The target is the bacterial RNA-binding protein KhpA.

Target sequence: MKDFVEYAVRALVDLPDEVSVEETVGEHEMAYRVKVHPTDLGKVIGRQGRTIQSLRGLLSGAAARQGKRGALELIEPPEGVPSGNGIAAS

Starting minibinder sequence: SNYTIVPEPGLSEEELDRLHREYSKKIVELLKEMEKYVEKSKKSKAIRKRNSLFISVAKKQFAEFLKQGVIDVAFVKDFHNVLMALYNPMKSQ

Modelled complex:
Amino acid sequence: MKDFVEYAVRALVDLPDEVSVEETVGEHEMAYRVKVHPTDLGKVIGRQGRTIQSLRGLLSGAAARQGKRGALELIEPPEGVPSGNGIAAS
Amino acid sequence: SNYTIVPEPGLSEEELDRLHREYSKKIVELLKEMEKYVEKSKKSKAIRKRNSLFISVAKKQFAEFLKQGVIDVAFVKDFHNVLMALYNPMKSQ
Repeated sequence: MKDFVEYAVRALVDLPDEVSVEETVGEHEMAYRVKVHPTDLGKVIGRQGRTIQSLRGLLSGAAARQGKRGALELIEPPEGVPSGNGIAAS
Repeated sequence: SNYTIVPEPGLSEEELDRLHREYSKKIVELLKEMEKYVEKSKKSKAIRKRNSLFISVAKKQFAEFLKQGVIDVAFVKDFHNVLMALYNPMKSQ
């Protein structure tokens, strides 16, 4: 499942070398942390969130087959880091 | 349009098997169609290779799902939508 998520995301984005997928498998959980270049976030999310929702649905179904809950988190740039436009922290 | 076919509770094992085969055929056919567009694509060799690698991984992953019995109508819809998210831009080239 990790390979499918990784290659699907790499094919969706303009900067595939910035893609990383981390799989964490626990007793009750299968979690995927997806990191992409910030300019590619929208390509993974898709219009109206349709693409990311479908990826989450696939992970949920696959995890349920193993008696687990599936999760996919798309990692965004941290807030409060002064980048691009000065200090944006609260 | 987004048509979702959900198997009725209490469907026979024969009916469930038939639905699995029908949806597997639809996904396999879509993957073959995507391969044809990648082969005809005027995109760079790197993009064509990336797309071909995804198609290969998607075929393997779908086969694994079939072996594990995780395929139902909702799952096929989600798989199809992910494939279409890649395929629709290919068609617009």

All structures here are predicted, and every binding outcome is computed from them rather than measured.

The first mutant carries N2Q and D78Y, and the modelled interaction stays about as strong as in the starting design. Binder position 2 lies in a loop and makes no lasting contact with the target as either residue. In helix 3, Tyr78 rests against the target's Ser54, Gly57 and Leu58, just as Asp78 does, so the larger ring finds no new partner. A hydrogen bond also appears between binder Arg50 and the backbone of target Arg10, without evident benefit. The starting design remains the current lead.

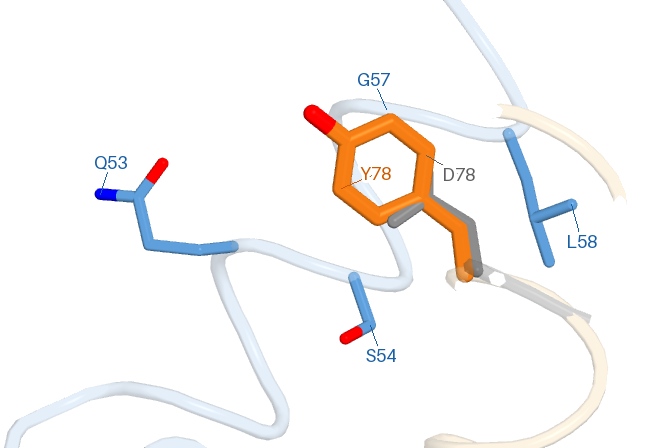
D78Y is shown with the old side chain in gray, the new one in orange, and target residues Gln53, Ser54, Gly57 and Leu58 in blue. Dashes in these pictures mark polar contacts in a single prediction; the text goes by what most predictions agree on, which may be fewer bonds.

The mutation L53E, in binder helix 2, leaves the modelled interaction essentially unchanged. Leucine and glutamate both lie against target Tyr7. The methylene groups of glutamate can probably stand in for leucine beside the ring while its charge stays exposed to water. The mutant is set aside.

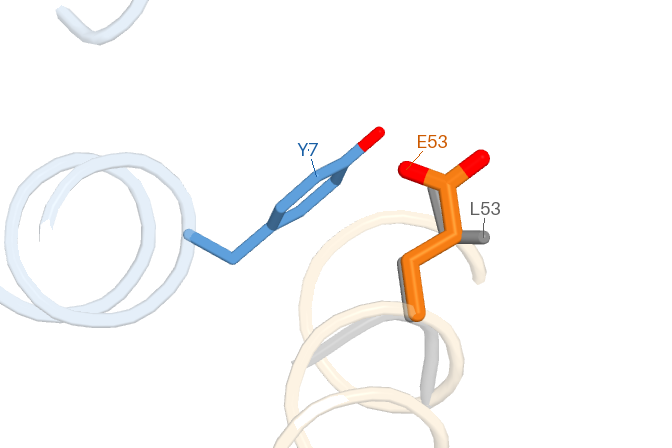
L53E is shown beside target Tyr7.

With A58W and V82S together, the modelled interaction gets far weaker. In the current lead, Ala58 of helix 2 touches target Phe4, and Val82 of helix 3 sits among the target's Phe4, Ser54 and Leu55. The mutant cannot be placed reliably on the target, so its contacts are unknown. Tryptophan may be too large for the alanine's space, and serine may give up useful nonpolar packing, but their effects cannot be separated. Neither is kept.

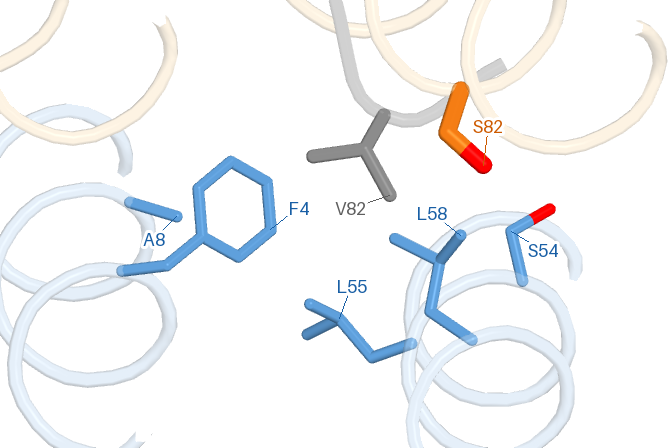
V82S is overlaid on the current lead's pose, with target Phe4, Ala8, Ser54, Leu55 and Leu58.

Pairing V70I with F75V makes little difference to the modelled interaction. In a binder loop, Ile70 settles against target Arg65, which Val70 only grazes. In helix 3, Val75 keeps the contact that Phe75 makes with target Gly61 but falls short of Leu58, while binder Leu86 picks up target Ala8. Small gains and losses may cancel here, and the current lead stands.

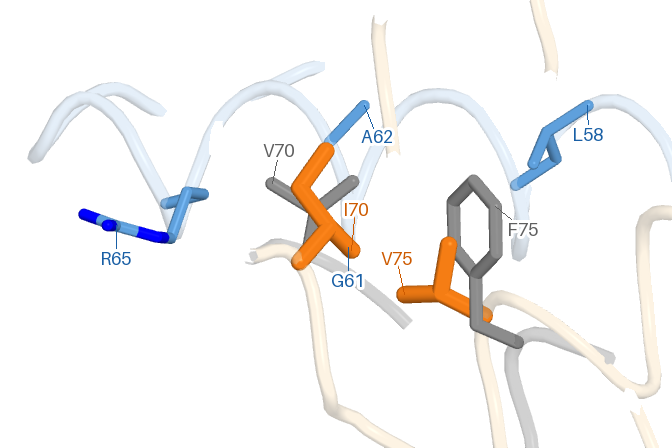
F75V and V70I appear with target Leu58, Gly61, Ala62 and Arg65.

When L53E is combined with P89K, the modelled interaction gets stronger. Pro89, in binder helix 3, has no stable contact with the target, whereas Lys89 lies against target Leu12 and forms a salt bridge with target Asp14. Lysine suits such a spot, offering a hydrocarbon stem to the leucine and a positive tip to the carboxylate. Glu53 stays on target Tyr7, and since L53E alone is neutral, the gain probably comes from P89K. It comes even though binder Arg50 loses its hydrogen bond to the backbone of target Val13 and binder Asp78 loses touch with target Gly57. Both mutations are carried forward in the new lead.

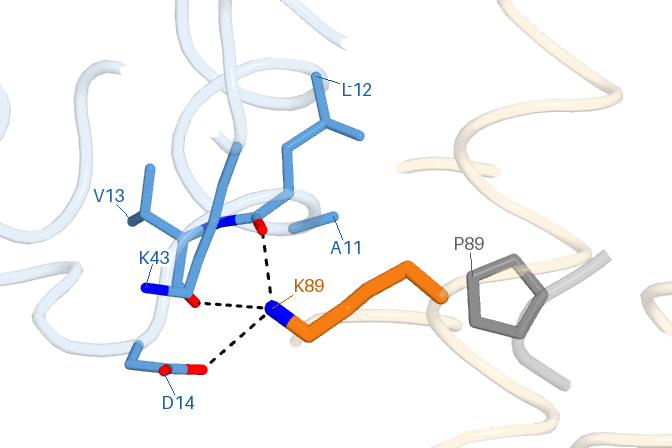
P89K is shown with target Ala11, Leu12, Val13, Asp14 and Lys43.

V82D makes the modelled interaction much weaker. Binder Val82 fits against the target's Phe4, Ser54 and Leu55, but with aspartate the prediction yields no trustworthy arrangement of the complex. A likely reason is the cost of stripping water from a carboxylate in a largely nonpolar site. This agrees with the result for the mutant containing V82S, and valine is retained.

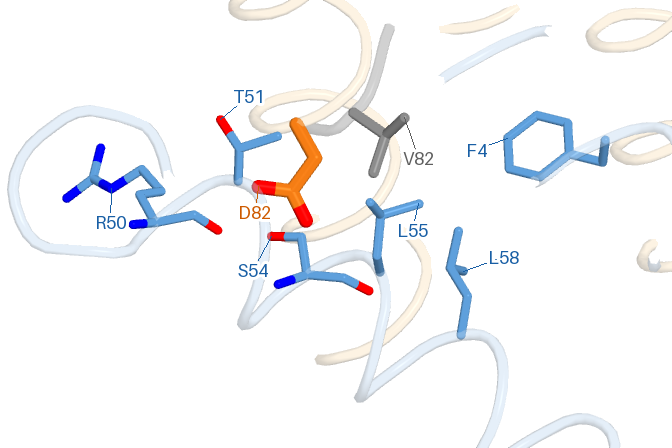
V82D is superimposed on the current lead's pose, among target Phe4, Arg50, Thr51, Ser54, Leu55 and Leu58.

L86V, one turn farther along helix 3, makes the modelled interaction much stronger. Both leucine and valine contact the target's Ala11 and Leu12, so the contacts alone do not explain the gain. The shorter side chain may let the helix sit more comfortably against this nonpolar patch. Val86 joins Glu53 and Lys89 in the current lead.

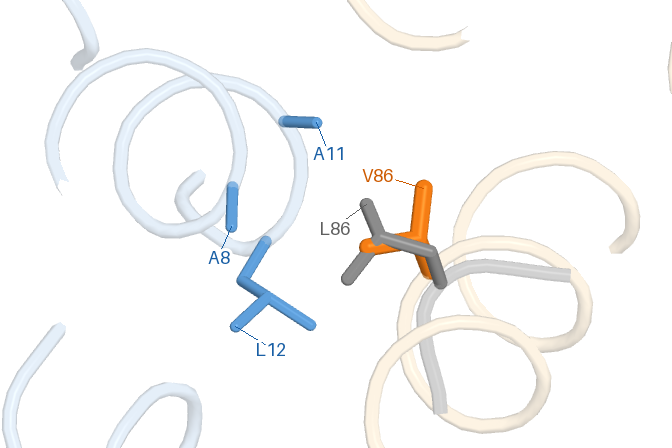
L86V is shown against target Ala8, Ala11 and Leu12.

The next mutant combines Q68D and K89W, and its modelled interaction is weaker. Gln68, in binder helix 2, hydrogen-bonds through its backbone to target Arg65, whereas Asp68 hardly reaches that residue. Trp89 spreads over the target's Leu12, Val13, Asp14 and Lys43 and hydrogen-bonds to the backbone of Ala11 and Leu12, but it cannot form the lysine's salt bridge with Asp14. Broader coverage apparently fails to repay the lost polar interactions, although either mutation could be responsible. Both are dropped.

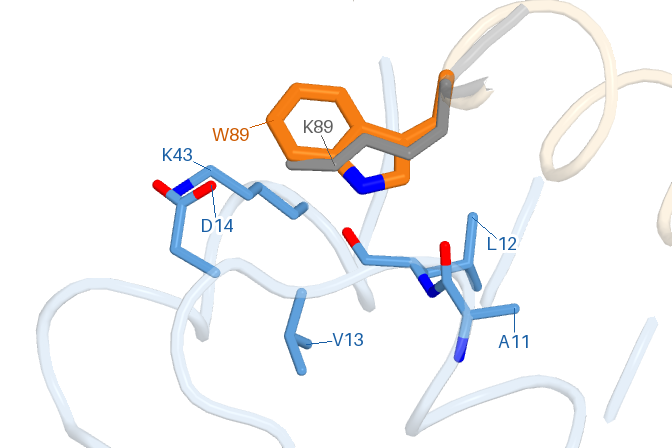
K89W appears with target Ala11, Leu12, Val13, Asp14 and Lys43.

With D17I, in binder helix 1, the modelled interaction becomes far stronger. Neither aspartate nor isoleucine has a persistent contact with the target, and the changes occur elsewhere. Binder Asp72 gains a salt bridge with target Arg65, binder Phe65 trades target Met1 for Arg65, and binder Phe75 gains target Met1 while leaving Gly61. The effect therefore seems indirect: a nonpolar residue at position 17 may alter the binder's own packing and thus how it presents these side chains. The current lead now includes Ile17.

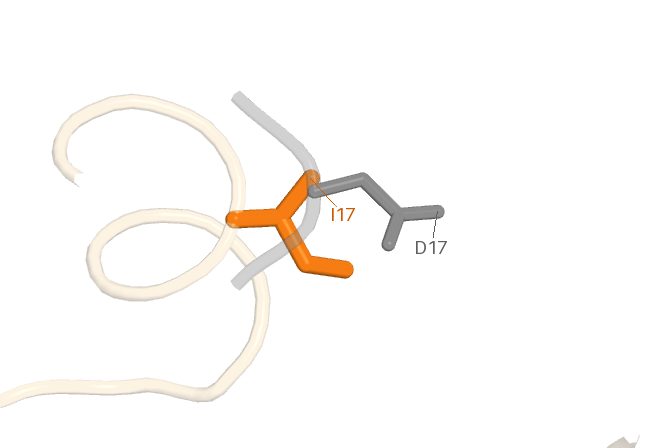
D17I is shown with the old binder laid onto the new pose and no target residue near enough to draw.

Q68E and F75Y together leave the modelled interaction about where it was. The hydrogen bond from binder Gln68 to target Arg65 becomes a salt bridge with glutamate, and Tyr75 meets the target's Met1, Leu58 and Arg65 just as Phe75 does. Because that arginine already pairs with binder Asp72, another negative charge may add little. Neither mutation is adopted.

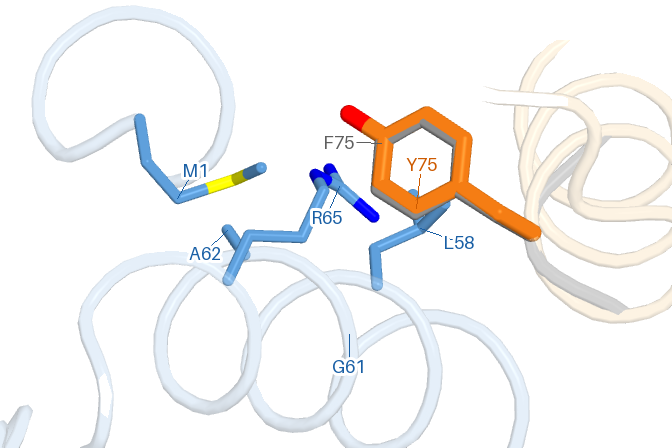
F75Y is shown among target Met1, Leu58, Gly61, Ala62 and Arg65.

A mutant bearing E53L and N81V shows no clear change in the modelled interaction. Restoring leucine at binder position 53 preserves the contact with target Tyr7, again suggesting that either residue serves. In helix 3, Val81 exchanges the asparagine's hydrogen bond to target Ser54 for packing against the target's Arg50 and Ser54, seemingly an even trade. The current lead keeps Glu53 and Asn81.

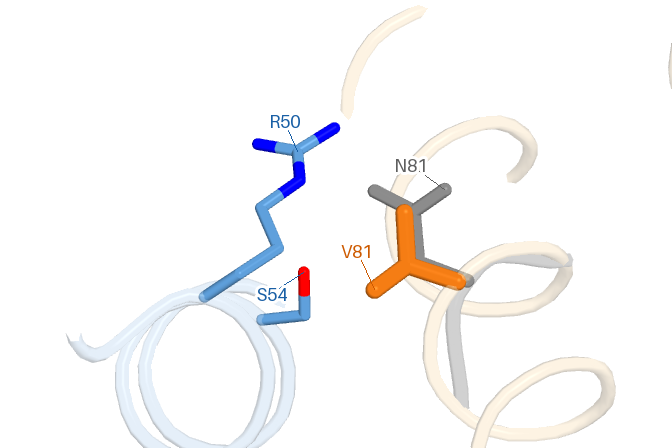
N81V appears beside target Arg50 and Ser54.

After D72E and N81W, the modelled interaction is much the same. Glu72, in a binder loop, maintains the salt bridge with target Arg65. Trp81 leans on the target's Arg50 and Ser54 and hydrogen-bonds to Thr51, but the hydrogen bonds from binder Asn81 and Asp78 to Ser54 disappear. The new contacts may simply replace the old ones, and the mutant is not taken further.

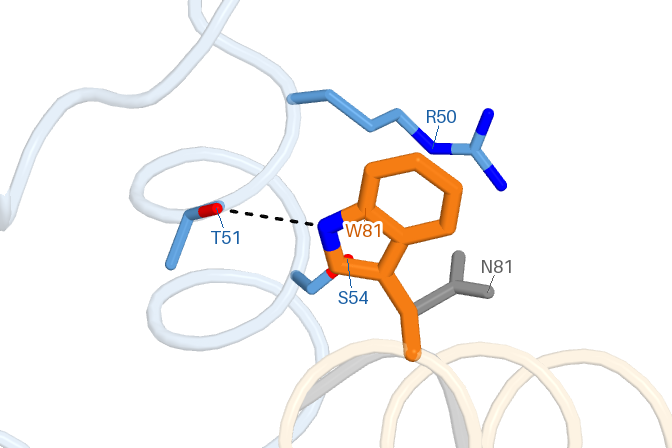
N81W is shown with target Arg50, Thr51 and Ser54.

Combining V57I with F75Y neither strengthens nor weakens the modelled interaction appreciably. In binder helix 2, Ile57 touches the target's Asp3, Phe4 and Tyr7, as valine does, so its extra carbon reaches nothing new. Tyr75 holds on to target Leu58 and Arg65 but here lacks the phenylalanine's contact with Met1. The current lead is unchanged.

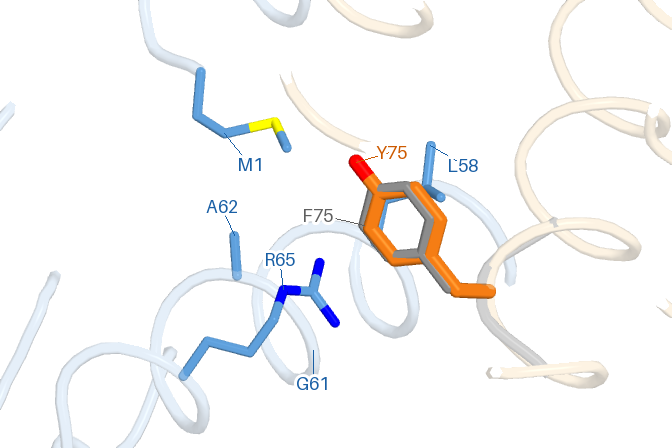
F75Y is drawn with target Met1, Leu58, Gly61, Ala62 and Arg65.

For V57A with Q61E, both in helix 2, the modelled interaction holds roughly level. Ala57 retains target Tyr7 but no longer reaches Asp3 or Phe4. Glu61, like glutamine, hydrogen-bonds to the backbone of target Met1 and lies against Met1 and Phe4. The valine's additional reach seems dispensable, unless Q61E offsets its loss. Neither mutation is carried forward.

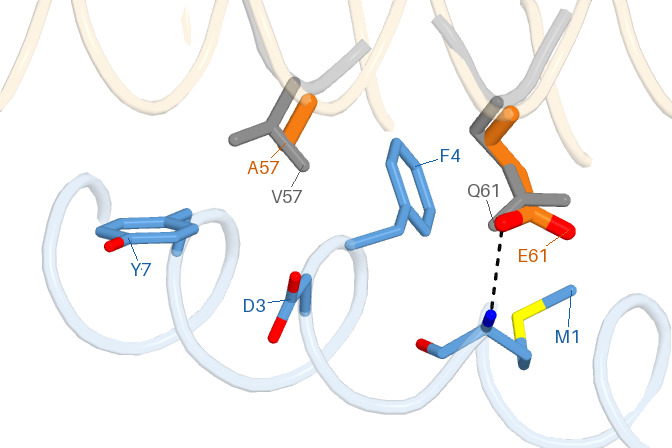
V57A and Q61E are shown with target Met1, Asp3, Phe4 and Tyr7.

V57A paired with F65Y gives a modelled interaction comparable to that of the current lead. Binder Ala57 again keeps only target Tyr7, and Tyr65 in helix 2 rests on target Arg65 as phenylalanine does. Tolerance of alanine alongside different partner mutations suggests that bulk at position 57 matters little. The current lead stays in place.

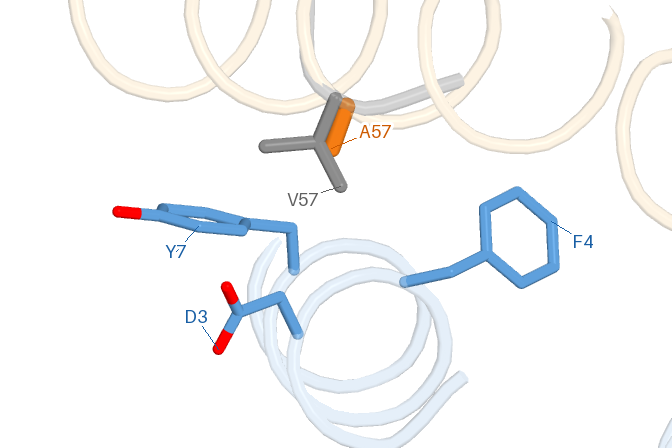
V57A appears next to target Asp3, Phe4 and Tyr7.

On its own, F65Y has no appreciable effect on the modelled interaction. Either aromatic ring lies against target Arg65, and the added hydroxyl finds no hydrogen-bonding partner on the target. The binder retains Phe65.

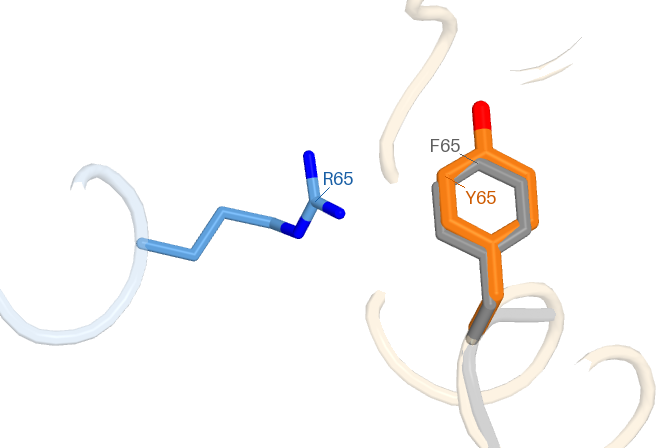
F65Y is shown beside target Arg65.

The best design overall carries D17I, L53E, L86V and P89K. Its interface is confidently predicted, and its modelled interaction is far stronger than that of the starting design.

Final sequence: SNYTIVPEPGLSEEELIRLHREYSKKIVELLKEMEKYVEKSKKSKAIRKRNSEFISVAKKQFAEFLKQGVIDVAFVKDFHNVLMAVYNKMKSQ

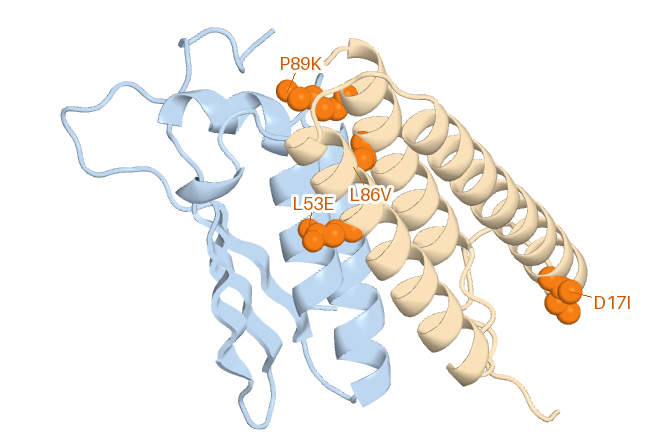
The whole final complex is shown with the target in pale blue, the binder in pale orange and the side chains that differ from the start as orange spheres.

Against KhpA, the predictions favor a nonpolar core presented by binder helices 2 and 3. The binder's Phe54, Ala58, Phe79 and Val82 gather around target Phe4, although neither binder phenylalanine is varied here. Position 82 appears to need a nonpolar side chain such as valine, and at position 86 compact valine is much preferred to leucine against target Ala11 and Leu12. Around this core, the predictions favor complementary charges: lysine at binder position 89 for target Asp14, and an acidic residue at 72 for target Arg65, which also rests against aromatic rings at binder positions 65 and 75. Away from the interface, isoleucine is strongly favored over aspartate at position 17.

Binder positions 53, 57, 61, 65, 70, 75, 78 and 81 accept the alternatives tried with little predicted change. The clearest thing to avoid is aspartate at position 82. The predictions also disfavor a bulky residue at 58 together with serine at 82, and tryptophan in place of the salt-bridging Lys89 together with aspartate at 68.